Changes to a minibinder against a PqqD family protein

The target is a PqqD family protein with the sequence: MNLEELAGSFPVRLPVWWGRRGAPGPHPELEGVTGRFVVIRHPKKFKRFEGVLAKIMRAPKELRRPLDDMNSLLWELCDGSRTFEEICALLDSTFHERIAPVKDRTAAAITRLNQLGLIGLSHKQFDGEWESGPGIDPSGELEAPDEKLNLDWD

The starting minibinder has the sequence: SEEQREINEIAMLRKQFAEAYIREDRFKEGIAILKEILKDPDLSPAVRQATRELIAFAERAKKERFENNQ

In silico complex, binder last:
């Protein structure tokens, strides 16, 4: 995605399991933003051979995706309530020269998360169909996350 | 037109939500969203076809999960 596609858009987390770990780092004082490191639970793609192979090989059913401090804050900010420009301003005020140039760096990060199927873009403020918070099990039909992910549940 | 572009963009976002549900083995929730998307008569043929293909994939994945639990 380029800056024109992102301008005025509202990035929003998709319904995946994720959680927080570690102590808070620098962050703005916003509801749902803690400044902690984010780990995303990403289940393996469903395939017949992968299912059989995972059972035989004893491979885990899910993939863990830890984010660094800047991408963790980006993830927490992407609840669909903020434009790309608002997100950039918050990241810039938090990380300063570490994330410069902030628009290019943030665009690249959102593009990668979108390519991985973790974030979508809305062209208006998103009032999501489900909670995007850490460790939320929508309806309780999902398998519990692997304990090795060390996720904090709210 | 801008109206059709907006309709298709909203549908694609909701399709992404359905895909995430399907990856989490929430097949009923994902399929329900996709079927609601198909009710829009102004949906472009490309988005409509992609949505139908995802339903078919999700139904196969749901069946395979059931068979693997036997």
């Amino acid at each position: 995605m380029n800056l024109e596609e992102l301008a005025g858009s509202f990035p929003v987390r998709l319904p995946v399991w994720w959680g927080r770990r570690g102590a808070p780092g620098p962050h703005p004082e916003l509801e749902g933003v803690t400044g902690r490191f984010v780990v995303i639970r990403h289940p393996k793609k469903f395939k017949r051979f992968e299912g059989v192979l995972a059972k035989i090989m004893r491979a885990p059913k899910e993939l863990r995706r830890p984010l660094d401090d800047m991408n963790s804050l980006l993830w927490e900010l992407c609840d669909g309530s903020r434009t790309f420009e608002e997100i950039c301003a918050l990241l810039d005020s938090t990380f300063h020269e570490r994330i410069a140039p902030v628009k290019d760096r943030t665009a690249a990060a959102i593009t990668r998360l979108n390519q991985l199927g973790l974030i979508g873009l809305s062209h208006k403020q998103f009032d999501g169909e489900w909670e995007s918070g850490p460790g939320i099990d929508p309806s309780g039909e999902l398998e519990a996350p692997d304990e090795k992910l060390n996720l904090d549940w709210d | 037109s801008e109206e059709q572009r907006e309709i298709n963009e909203i549908a694609m976002l909701r399709k992404q939500f359905a895909e995430a549900y399907i990856r989490e083995d929430r097949f009923k929730e994902g399929i329900a969203i996709l079927k609601e998307i198909l009710k829009d008569p102004d949906l472009s043929p490309a988005v409509r076809q992609a949505t139908r293909e995802l339903i078919a994939f999700a139904e196969r994945a749901k069946k395979e999960r059931f068979e693997n639990n036997q």

All structures and outcomes described here are computed predictions, and none has been tested by experiment.

The first design makes the changes Q16E and E29Q. On the binder's first helix, Q16 rests against target L14, while E29, on the second, has no lasting contact. In a word, the predicted result is worse. The binder has no reliable placement on the target, perhaps because a carboxylate is costly to shield from water beside a leucine. The starting sequence remains the running best.

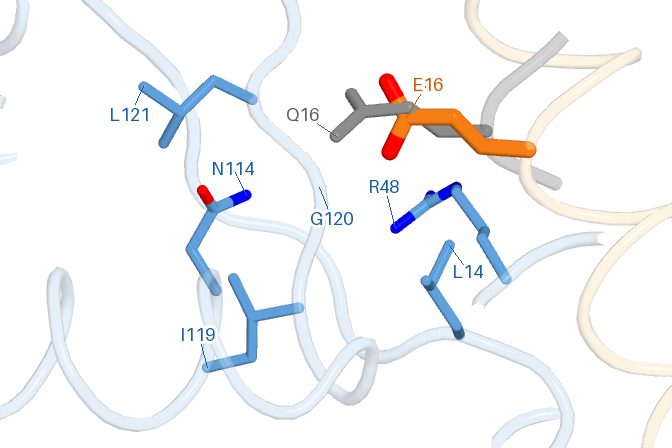
Q16E is shown with target L14, G120 and L121, the old side chain in gray, the new in orange and the target residues in blue. Dashes in these pictures mark polar contacts in a single prediction; the text counts only contacts that most of the models share.

The next design combines Q16I and E29G with Y21R, which replaces a first-helix tyrosine lying against target P15. These changes are expected to weaken binding. No clear bound arrangement emerges. Aromatic rings stack well on proline, so losing the tyrosine may contribute, although its effect is not isolated.

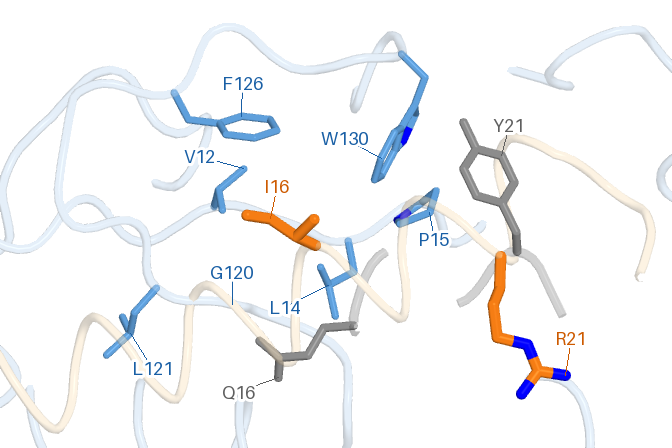
Y21R and Q16I are overlaid on the earlier pose, with target L14, P15 and W130.

E9S, R23L and R65M come together. On the first helix, binder E9 hydrogen-bonds to target H123 and binder R23 to the backbone of target G117; R65, on the third helix, has no regular partner. For binding, the set is predicted to be harmful. Its contacts are uncertain, but leucine's side chain cannot hydrogen-bond, and serine may fall short of the histidine.

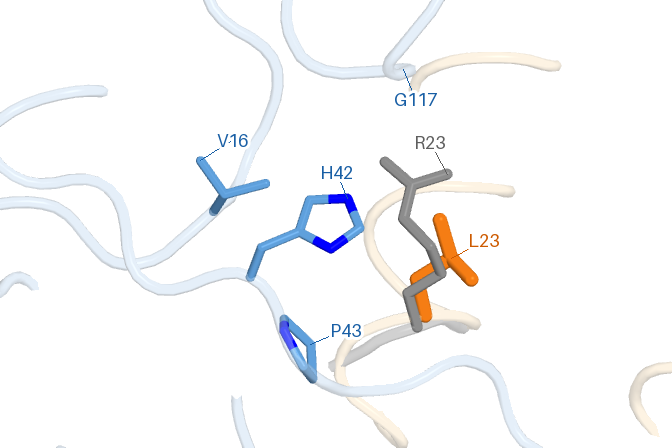
R23L is overlaid on the earlier pose, with target H42, P43 and G117.

A20F replaces a first-helix alanine that sits against target P15. With it, the modelled binder holds the target less firmly and cannot be placed with confidence. A site that accommodates a methyl group may lack room for a phenyl ring.

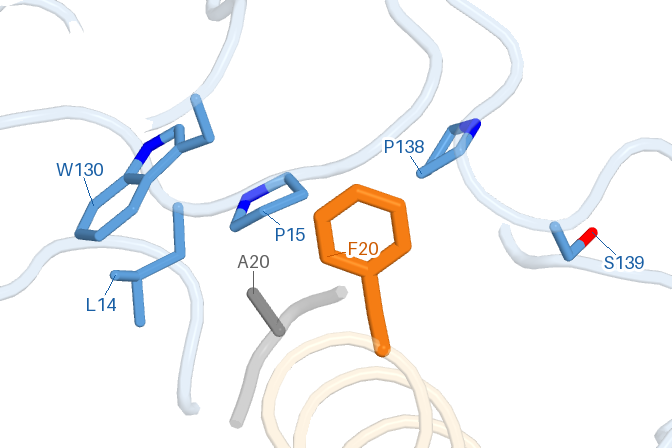
A20F is shown with target L14, P15 and W130.

A20K puts a flexible, positive side chain in place of the same alanine beside target P15. This binder is predicted to grip worse, again without a settled position. Both length and charge could be unwelcome so close to the proline.

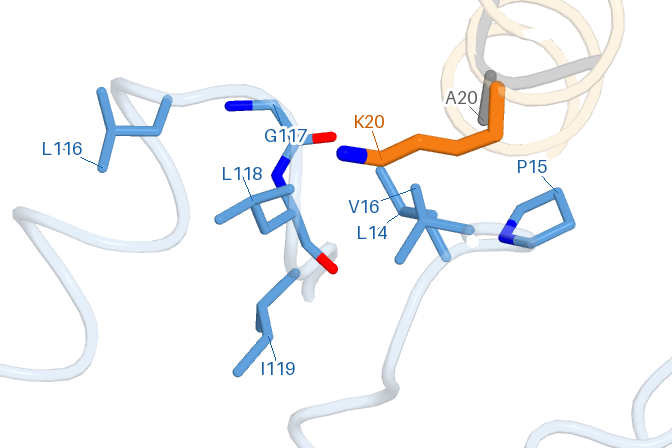
A20K is overlaid on the earlier pose, with target L14, P15 and G117.

Still working from the starting sequence, Q16I, R23S and R26Q alter the contact with target L14, the bond to target G117, and a binder loop residue with no consistent contact. The prediction, summed up, is worse. The new interface is undefined, though losing arginine's reach to the target backbone is one possible cause.

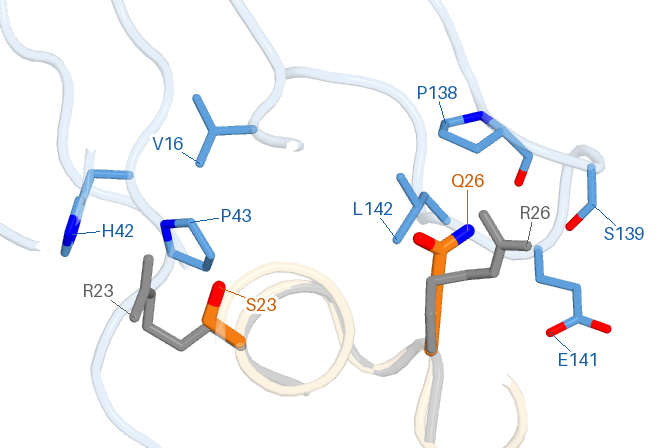
R23S and R26Q are overlaid on the earlier pose, with target P43, P138 and S139.

Q16W and R26Y place aromatic rings at the position touching target L14 and at the unengaged loop position. The pair is expected to weaken binding. No dependable complex results, and there are no contacts to show which ring is responsible.

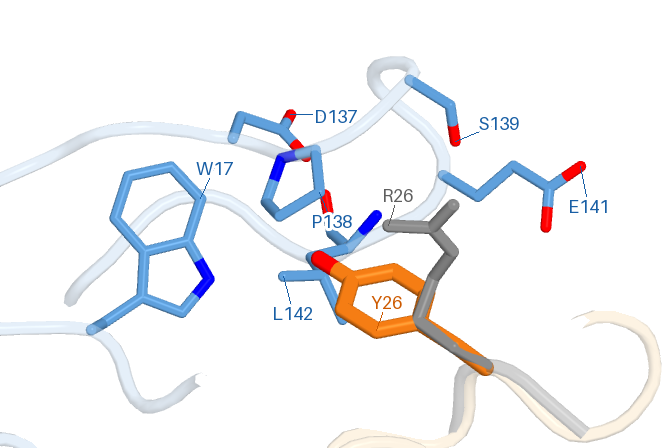
R26Y is overlaid on the earlier pose, with target W17, P138 and L142.

F17I changes a residue in the middle of the first helix, whose ring nestles among target V12, L14, P15, F126 and W130. The computed effect on binding is harmful. The binder's position becomes uncertain; isoleucine may give up the ring's packing without fitting this hydrophobic patch well itself.

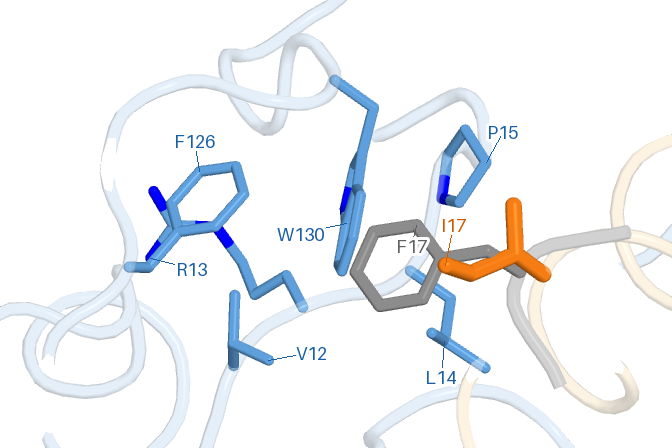
F17I is shown with target V12, L14, P15, F126 and W130.

L13Y is paired with the loop change R26Y. Binder L13, on the first helix, lies against target V12, G120, L121, S122 and F126. This design is predicted to hold the target less firmly, and its contacts cannot be assigned. Tyrosine may be too bulky against the target strand, but the loop change could share the blame.

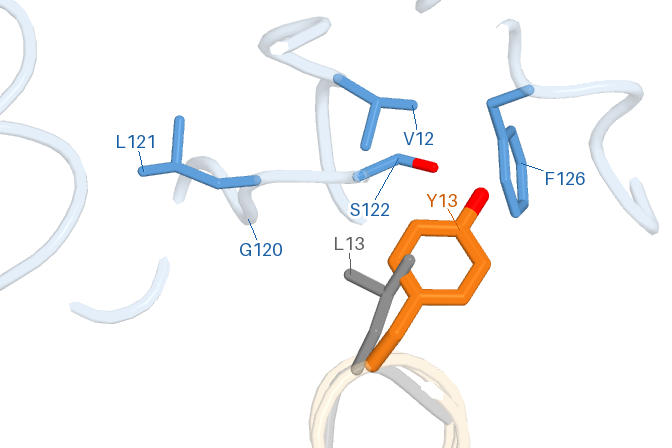
L13Y is overlaid on the earlier pose, with target G120, S122 and F126.

F17Y adds a hydroxyl to the ring in the hydrophobic patch around target P15 and W130. The modelled binder grips worse and finds no convincing placement. Plausibly, the hydroxyl crowds the site or is buried without a partner.

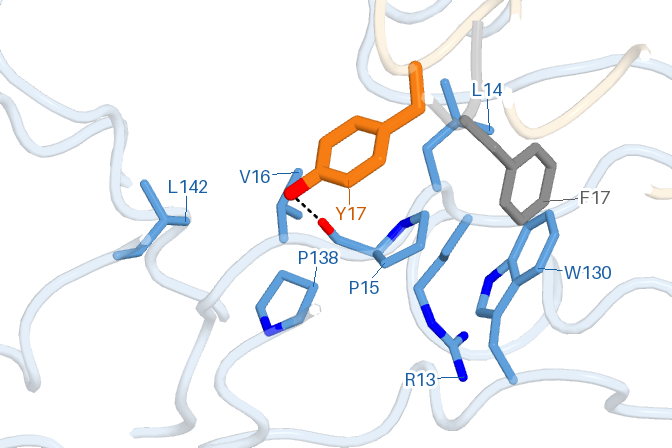
F17Y is shown with target L14, P15 and W130.

F17V substitutes a small, branched side chain for that same ring beside target P15 and W130. In brief, the predicted result is far better, and this design becomes the running best. Binder V17 keeps only those two contacts, and the binder shifts: its L13 trades target F126 for W130, and its Q16 leaves target L14. A smaller residue probably lets the helix settle differently. Since isoleucine is only one carbon larger, the fit appears narrow, and the contacts do not fully explain the difference.

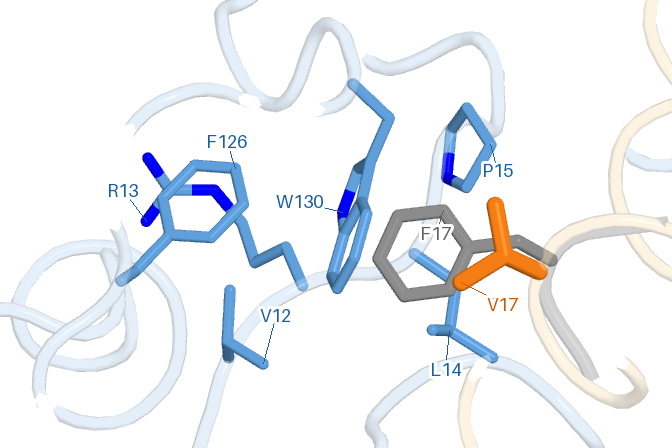
F17V is shown with target L14, P15, F126 and W130.

With V17 carried forward, A20D changes the alanine against target P15, and F27W changes a second-helix residue with no stable contact. Together they are expected to weaken binding greatly. The complex loses its definition, possibly because aspartate brings a charge against the proline and nearby backbone carbonyls.

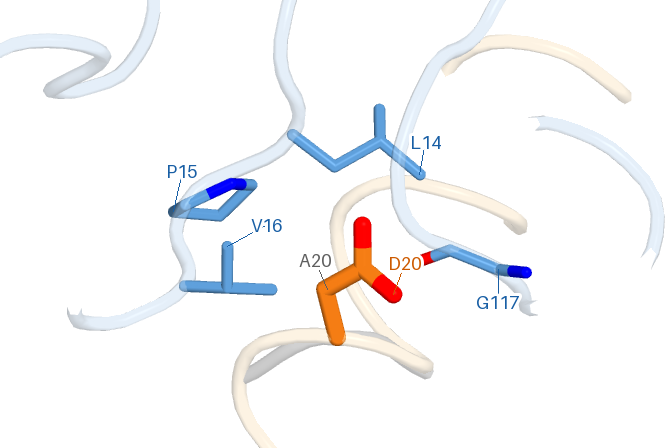
A20D is overlaid on the earlier pose, with target L14, P15 and V16.

Another design adds E24Y and F57Y to the running best. Binder E24, at the end of the first helix, touches target V16 and P43, hydrogen-bonds to the backbone of target W17 and forms a salt bridge with target R41. Binder F57, on the third helix, is unengaged. For binding, the pair is predicted to be beneficial, and both changes are kept.

Binder Y24 packs against target V16, W17, P43, P138 and L142, bonds to the backbones of target W17 and R41, and uses its own backbone to bond to target S139. As the binder shifts, its E9 regains target H123 and its R23 backbone bonds to target K45. Binder Y57 still makes no lasting contact, so Y24 is the likelier, though unproven, source of the gain: a broad ring with a polar tip may outweigh a salt bridge.

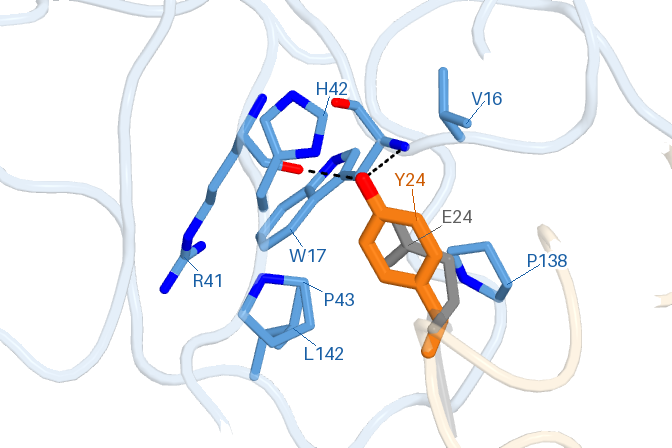
E24Y is shown with target V16, W17, R41 and P43.

A20G, R23E and D25L alter the alanine on target P15, the arginine whose backbone bonds to target K45, and a loop aspartate salt-bridged to that lysine. With them, the binder is predicted to hold far less firmly, and it has no trustworthy placement. Glycine's lost packing and added flexibility, the reversed charge and the missing salt bridge could each contribute.

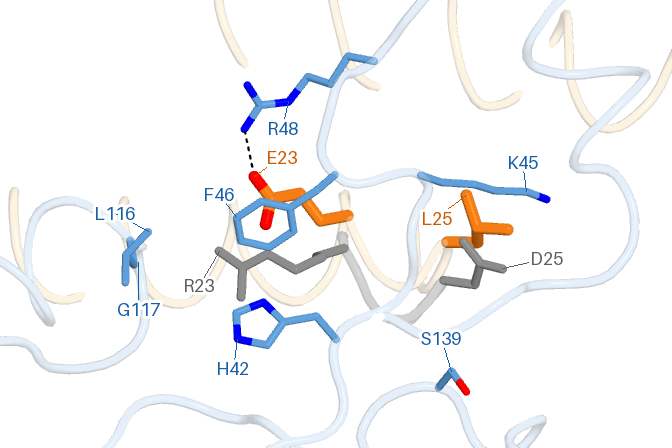
R23E and D25L are shown with target H42, K45 and R48.

V17F, R26W and N68D follow. In the running best, V17 touches target P15 and W130, binder R26 lies on target P138 and S139 and bonds to the proline's backbone, and third-helix N68 grazes target F46 and K47. The modelled binder grips far worse. In a shifted complex, binder F17 adds target L14 and F126, binder W26 moves to target P134, and binder D68 pairs its backbone with that of target R48, while binder Y24 loses target P138. The restored ring may unseat the helix despite touching more, consistent with the effect of F17V alone.

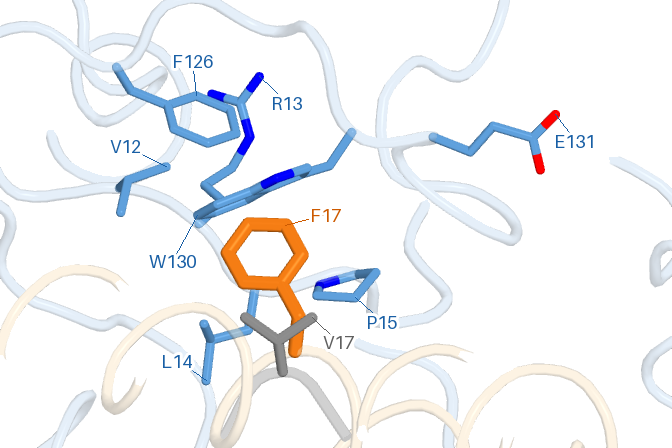
V17F is shown with target L14, P15, F126 and W130.

The next design carries E9H, A20S and D25Y. The old residues respectively bond to and rest on target H123, touch target P15, and pair with target K45. In a word, the prediction is better, and all three changes join the running best.

Binder H9 keeps target H123 and adds a hydrogen bond to the backbone of target L121. Binder S20 both touches target P15 and bonds to its backbone, whereas binder Y25 only brushes target P43 and D152. The binder moves, bringing its E6 onto target H123 and its Y21 onto target W130, while its L13, R23 and Y24 lose target L121, K45 and P138, respectively. The new backbone bonds may explain the gain, with serine small enough to fit, but no change is tested alone.

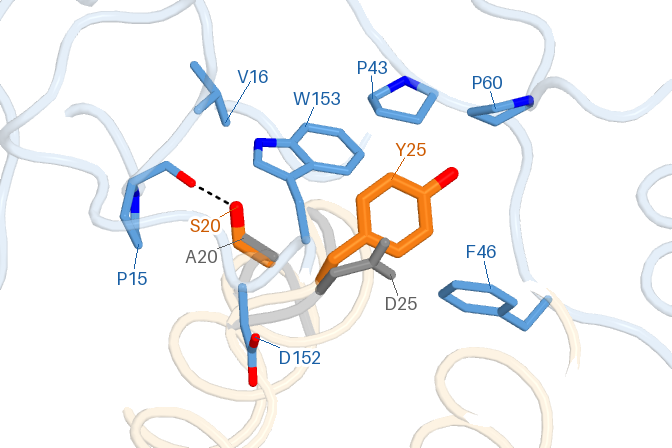
D25Y and A20S are shown with target P15, P43 and D152, the old binder overlaid on the new pose.

Y25V, F27K and Y57E remove three peripheral binder rings: Y25 skims target P43 and D152, F27 has no regular partner, and Y57 now grazes target K45. The set is expected to weaken binding greatly. Binder V25 settles on target P138 and S139, and the binder shifts. Despite some new contacts, its H9 loses the bonds to target L121 and H123, and its S20 no longer packs against target P15. The rings may help support the binder's fold or orientation.

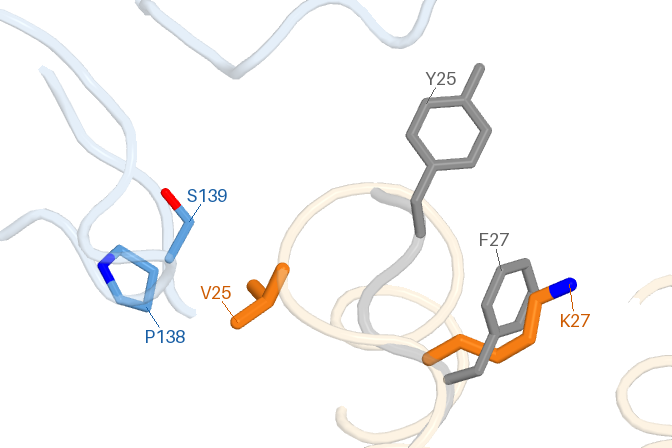
Y25V and F27K are shown with target P138 and S139, the old binder overlaid on the new pose.

R14H, Y25N and A61Q change a first-helix arginine salt-bridged to target E129, the loop tyrosine near target P43 and D152, and an unengaged third-helix alanine. The binder is predicted to hold about as firmly, so the running best stands. Binder H14 touches and hydrogen-bonds to target E129, and binder N25 bonds to target K45. Elsewhere, packing on target L121 increases, but binder Y21 swaps target W130 for P138 and binder R26 loses its salt bridge to target E131. Gains and losses seem to cancel.

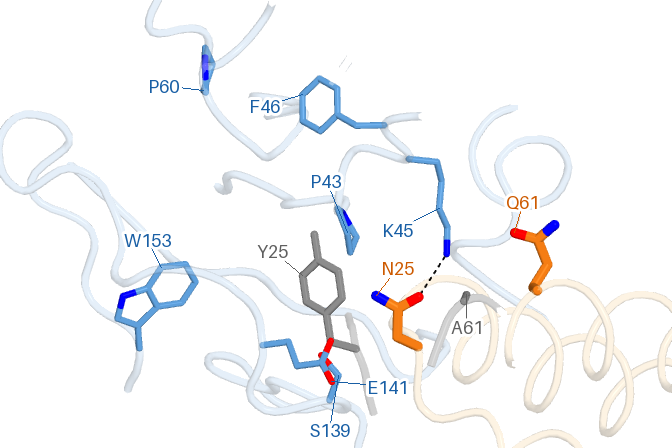
Y25N and A61Q are shown with target P43, K45 and F46.

The best design overall carries E9H, F17V, A20S, E24Y, D25Y and F57Y, and is predicted to bind far better than the start. Its sequence is: SEEQREINHIAMLRKQVAESYIRYYRFKEGIAILKEILKDPDLSPAVRQATRELIAYAERAKKERFENNQ

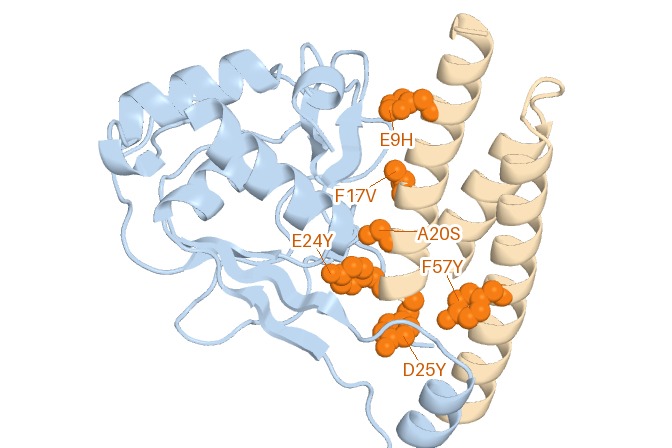
The final complex is shown with the target in pale blue, the binder in pale orange and the changed side chains as orange spheres.

The predictions favor an interface carried by the binder's first helix and the adjoining loop. The clearest preference is for a small hydrophobic valine at position 17, against target P15 and W130, flanked by binder L13 and Y21. Changes made in combination support a small hydrogen-bonding residue at 20 and a tyrosine at 24 that can pack while bonding to the backbones of target W17 and R41. Polar side chains complete the site: binder E6 and H9 meet target H123, binder R14 meets target E129, and binder R26 reaches target E131 and the backbones of target K148 and L149.

The same predictions discourage aromatic residues or isoleucine at binder position 17, and bulk or charge at 20. Less certainly, because other changes accompany them, they disfavor glycine at 20, replacing L13, Q16 or Y21, and removing the rings at 25, 27 and 57 together. How the helix sits against this target appears to matter more than how much any one side chain touches.